Client: The target is a Lactuca protein containing an RlpA-like double-psi beta-barrel domain, and the site is a patch of loops and adjoining strands.

Target sequence: MTQPTIIVLILFSLLITNAKSRGKNVTPEQHVSKRLLLGLANITQAPMTISSFEKGGDGGAPSACDGKYHSNSEYIVALSTKWYNHGQRCFDYIDIYYHDKSAKAMVIDECGSKDCPDNIVVASKAIWVFLQVPHSEWGETVITWSVPI

Starting nanobody: EVQLLESGGGEVQPGGSLRLSCAASGFTVSDYIMSWYRQAPGKQREWVSTILIGGRTNYAESVKGRFTISRDNAKNTLYLQMSSLRAEDTAVYYCARKIYGKPISSNIDRNYVWGQGTLVTVKP

Consultant: Every structure and outcome here is computed, and none comes from a binding measurement. Numbering is sequential along each chain, without an antibody scheme. At the start, the binder's CDR3 pairs backbone to backbone with target F91 and Y93, and its K98 forms a salt bridge with target D92. Each candidate is compared with the best design so far, the reference.

Client: What does I53F/S105D/Y112F do? In CDR2, I53 rests on target F91; in CDR3, S105 grazes target P148 and Y112 grazes Q88.

Consultant: The modelled interface improves, and this becomes the reference. F53 contacts target D66 and F91, F112 packs against Q88, and the D105 backbone hydrogen-bonds to R89. Binder S106 also gains contact with target P148, and N111 a hydrogen bond to D92. Closer packing may help, but no single mutation can be credited.

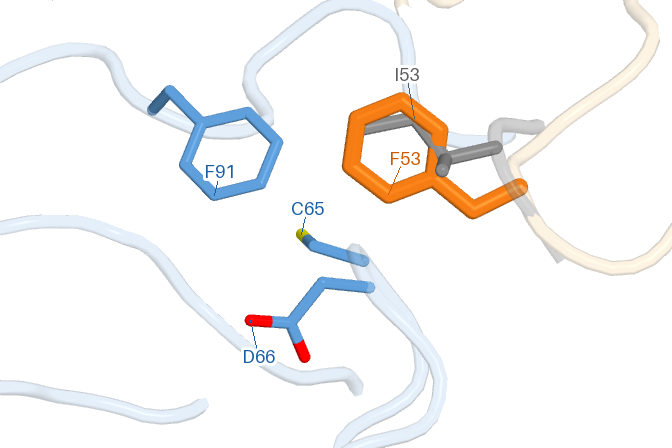
I53F beside target D66 and F91, with the old side chain gray, the new one orange and target residues blue. In every panel, a dashed line is a polar contact in that particular model; the text counts only contacts that most of the models share.

Client: And Y100V/D105Q? Binder Y100 lies against target F91, and D105 has that backbone bond to R89.

Consultant: This is expected to be a much weaker binder. No reliable pose emerges. Valine may be too short to cover F91, though D105Q could also contribute.

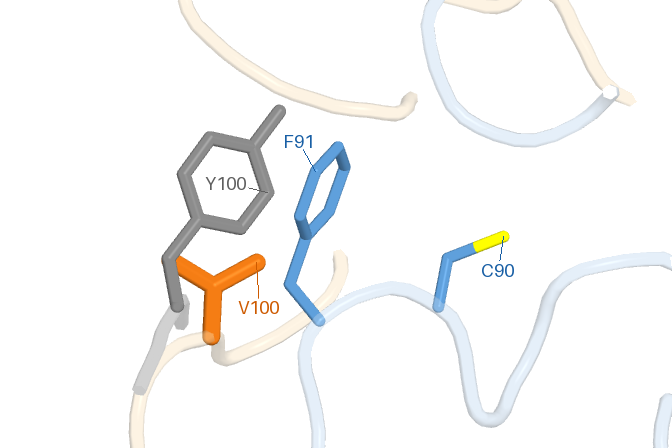
Y100V beside target C90 and F91.

Client: What about N111F, at the CDR3 residue that hydrogen-bonds to target D92?

Consultant: The modelled interface deteriorates sharply, leaving the binder's placement uncertain. Phenylalanine cannot make that bond and would probably put a nonpolar ring against a charge.

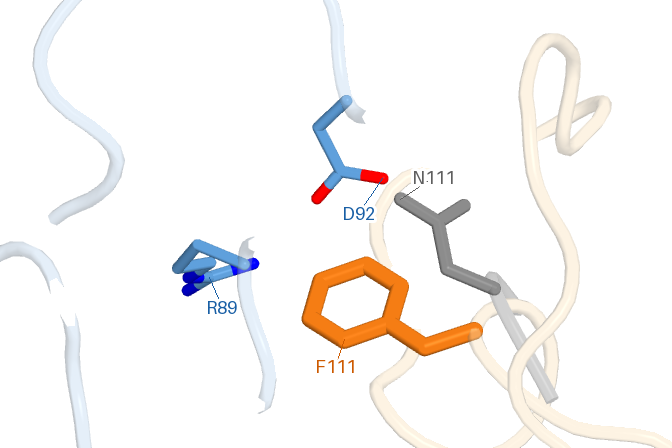
N111F, overlaid on the reference pose, near target R89 and D92.

Client: How does I33V/R56Q/I104R fare? In CDR1, I33 contacts target C90 and F91. Binder R56 skims target A64, and I104 nestles among target R89, D92, I94 and P148.

Consultant: A far weaker binder is expected, with no dependable pose. I suspect arginine fits poorly in that partly hydrophobic niche beside positive R89, but this candidate does not isolate it.

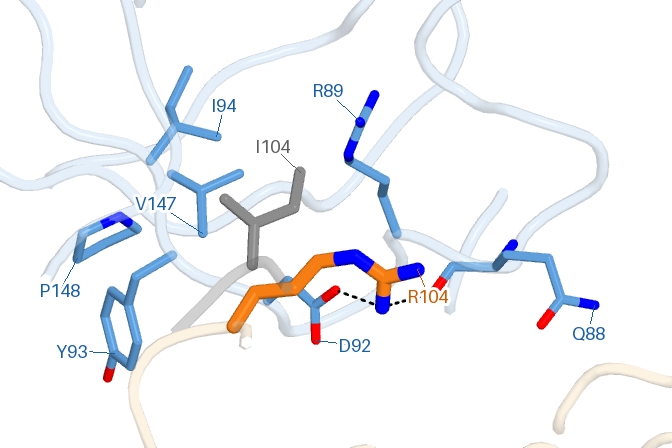
I104R among target R89, D92, I94 and P148.

Client: And N58Y/D109L? In CDR2, N58 only brushes target H86, while D109 in CDR3 has no lasting contact.

Consultant: The modelled interface improves greatly, and both mutations enter the reference. Y58 hydrogen-bonds to target Y84 and packs against Y84 and H86. L109 still has no steady partner, so the ring's reach and polar tip are the likelier explanation.

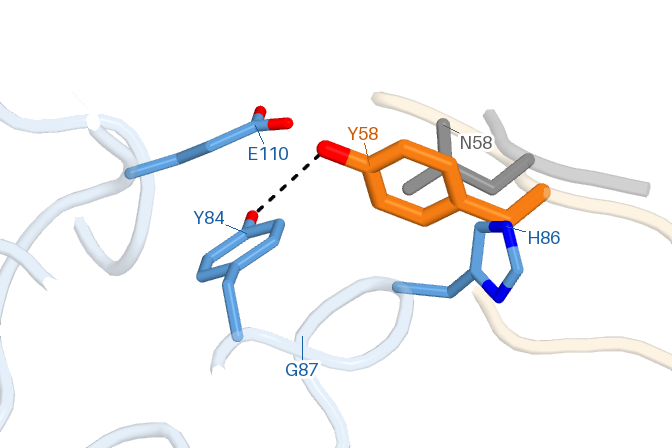
N58Y beside target Y84 and H86.

Client: What happens with L52D? Binder L52 lightly touches target A64, C65, Y84 and G87.

Consultant: It is expected to be a much weaker binder, and it cannot be placed with confidence. Aspartate would probably lose water there without finding a compensating charge.

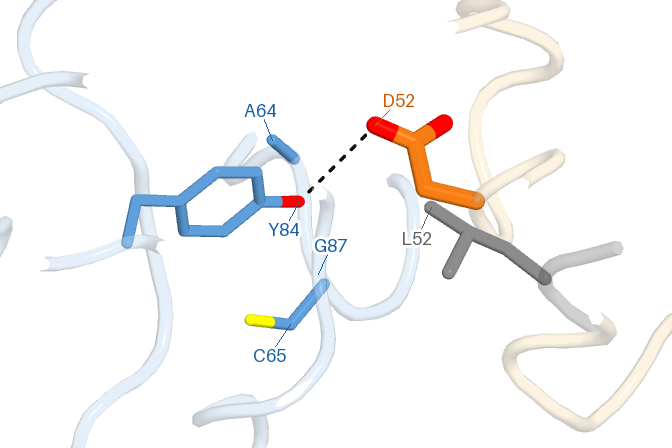
L52D near target A64, C65, Y84 and G87.

Client: And R56F/D105K/S106K? Binder R56 skims target A64, D105 bonds to R89, and S106 rests on P148.

Consultant: The modelled interface deteriorates severely, with no trustworthy pose. The added lysines might be repelled by target R89, although R56F cannot be excluded.

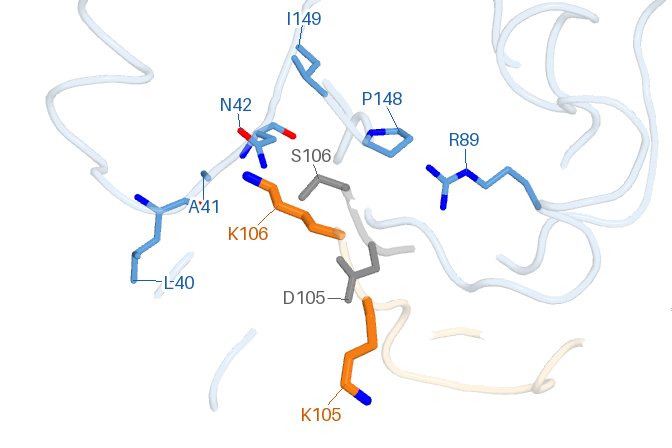
S106K and D105K, overlaid on the reference pose, near target R89, P148 and I149.

Client: What about K102G/I104A? Both binder residues make backbone bonds to target Y93, and I104 fills its niche by I94 and P148.

Consultant: A weaker binder is expected. The backbone bonds survive, but A104 loses the isoleucine's packing. That suggests side-chain bulk matters here, though glycine may also loosen the loop.

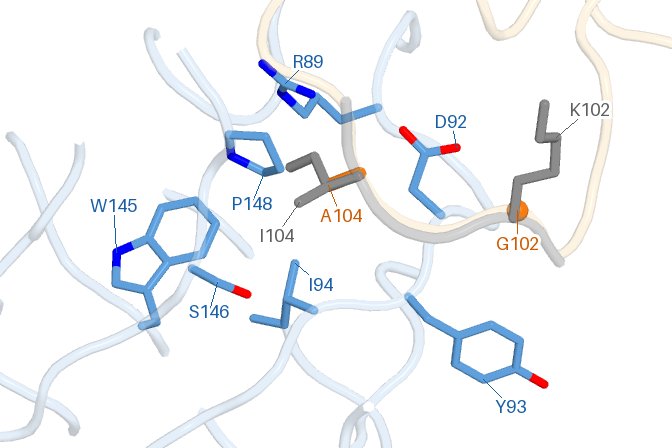
I104A and K102G near target Y93, I94 and P148.

Client: And G101W, where the binder's glycine pairs with the backbone of target F91?

Consultant: The modelled interface deteriorates. W101 keeps the bond and adds contacts with target Y93 and M106, so the contacts do not explain the result.

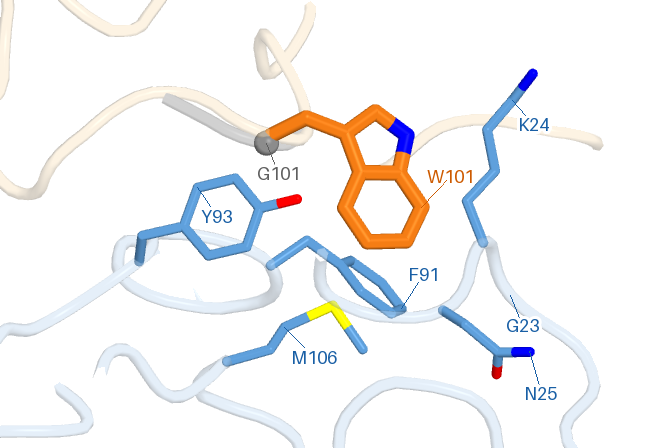
G101W near target F91, Y93 and M106.

Client: What does G101F do at that same backbone-paired glycine?

Consultant: This too is expected to be a weaker binder. F101 retains the bond and leans on target F91 and M106. Perhaps both rings strain a loop shape that glycine adopts easily.

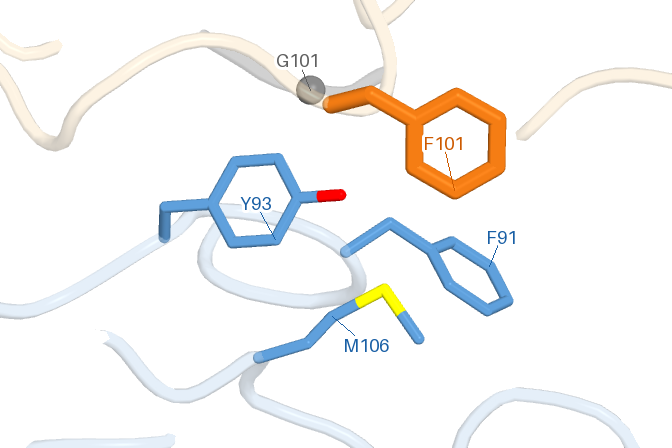
G101F near target F91, Y93 and M106.

Client: How about I33T/Y58N/F112Y? Binder I33 covers target C90 and F91, Y58 engages Y84 and H86, and F112 meets Q88.

Consultant: The modelled interface deteriorates greatly, and no convincing pose remains. Losing the ring at 58 is a plausible cause, though the other mutations also add polarity at packed positions.

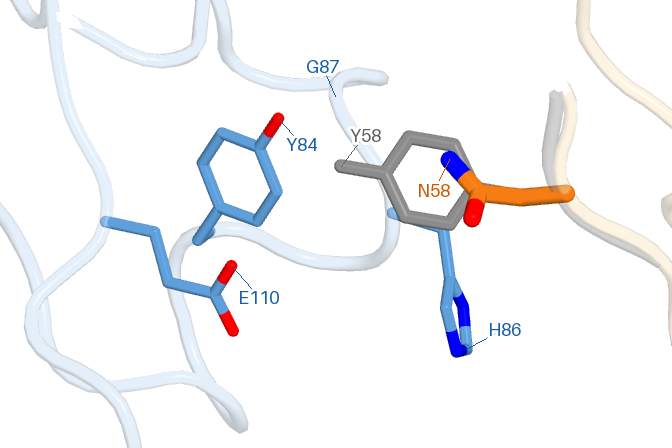
Y58N, overlaid on the reference pose, near target Y84 and H86.

Client: And I33L/Y58H/I108L? I33 and Y58 have those same partners, and binder I108 lies against target Q88 and R89.

Consultant: The modelled interface is about as good, so the reference stays. H58 keeps the Y84 bond and H86 contact without packing against Y84. L33 touches target G87 and C90, and L108 keeps its partners. Binder S35 and T50 gain hydrogen bonds to target Q88, and R56 settles against A64. Histidine seems a workable polar ring, though these gains could mask a cost.

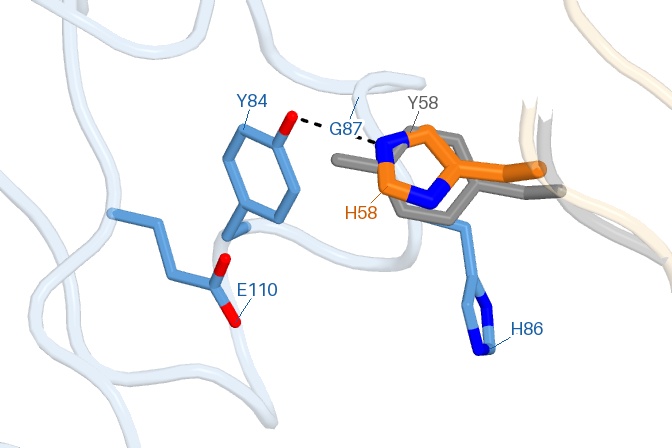
Y58H beside target Y84 and H86.

Client: What of I33V/L52F/Y100R? Binder I33 and Y100 both contact target F91, and L52 sits loosely near C65 and G87.

Consultant: A much weaker binder is expected. F52 presses against target C65, G87 and C90, V33 only grazes F91, and R100 still contacts it. Binder Y58 loses its bond to Y84, so the larger F52 may displace CDR2; losing the ring at 100 could matter too.

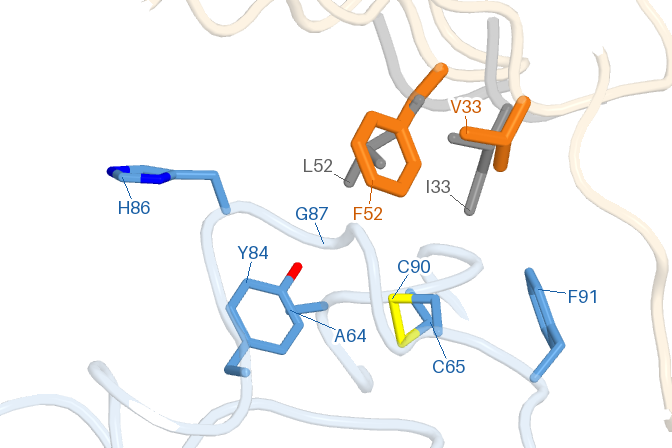
L52F and I33V near target C65, G87, C90 and F91.

Client: And I33F/S106H? Binder I33 sits on target C90 and F91, and S106 on P148.

Consultant: The modelled interface deteriorates drastically, with the pose unresolved. Both side chains grow, and either might crowd its neighbors.

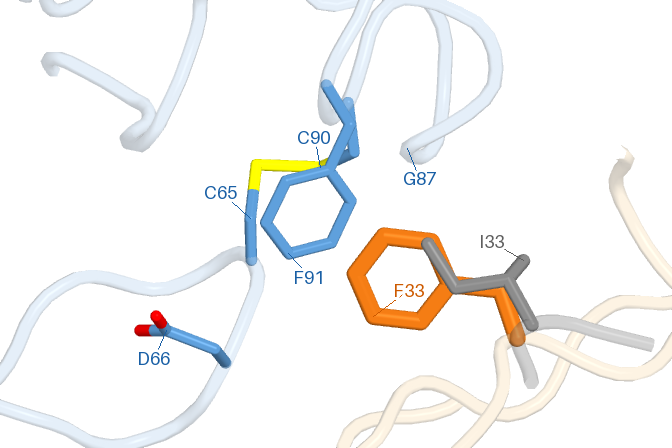
I33F near target C90 and F91.

Client: What does F53L do, given that binder F53 contacts target D66 and F91?

Consultant: It is expected to be a stronger binder and becomes the reference. L53 has the same partners, so the contacts offer no explanation. Leucine may simply fit the space more comfortably.

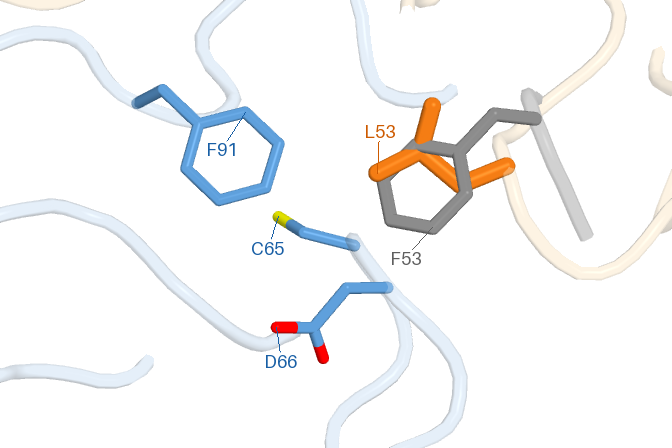
F53L beside target D66 and F91.

Client: And I33V alone, at the binder's contact with target C90 and F91?

Consultant: Predicted binding is essentially unchanged, and the reference keeps I33. V33 retains only F91, while binder K98 trades packing on target Q88 for a hydrogen bond to the C90 backbone. Valine therefore seems unlikely to explain, by itself, the earlier losses involving it.

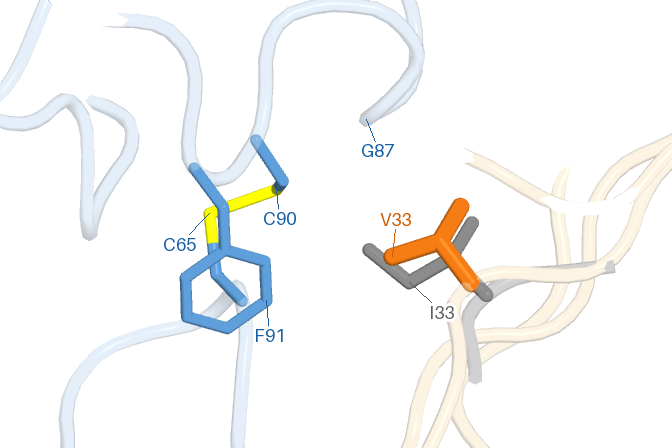
I33V near target C90 and F91.

Client: Which design is best overall?

Consultant: The one carrying I53L/N58Y/S105D/D109L/Y112F. It is expected to be a much stronger binder than the start, and its interface is confidently modelled.

Final sequence: EVQLLESGGGEVQPGGSLRLSCAASGFTVSDYIMSWYRQAPGKQREWVSTILLGGRTYYAESVKGRFTISRDNAKNTLYLQMSSLRAEDTAVYYCARKIYGKPIDSNILRNFVWGQGTLVTVKP

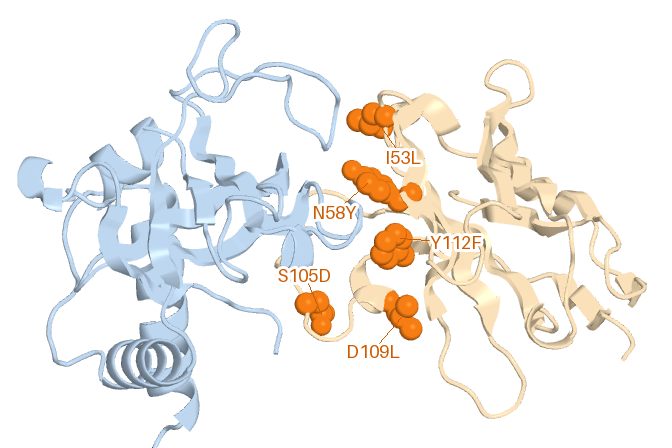
The final complex, with the target pale blue, the binder pale orange and side chains that differ from the start as orange spheres.

Client: What does this target want from a binder?

Consultant: The predictions favor a CDR3 backbone paired with target F91 and Y93, with glycine at 101 and a bulky aliphatic residue at 104. They favor polar partners for target D92, supplied by K98 and N111, and hydrophobic cover for target F91, supplied by Y100, L53 and a modest aliphatic residue at 33. Position 58 appears to suit a hydrogen-bonding ring facing target Y84 and H86, while binder Y37, W47, I108 and F112 surround target Q88.

They disfavor aspartate at 52 and large rings at 101 or 111. Less certainly, since these mutations come in combinations, they also discourage phenylalanine at 33 or 52, replacing Y100, and positive charges at 104 to 106.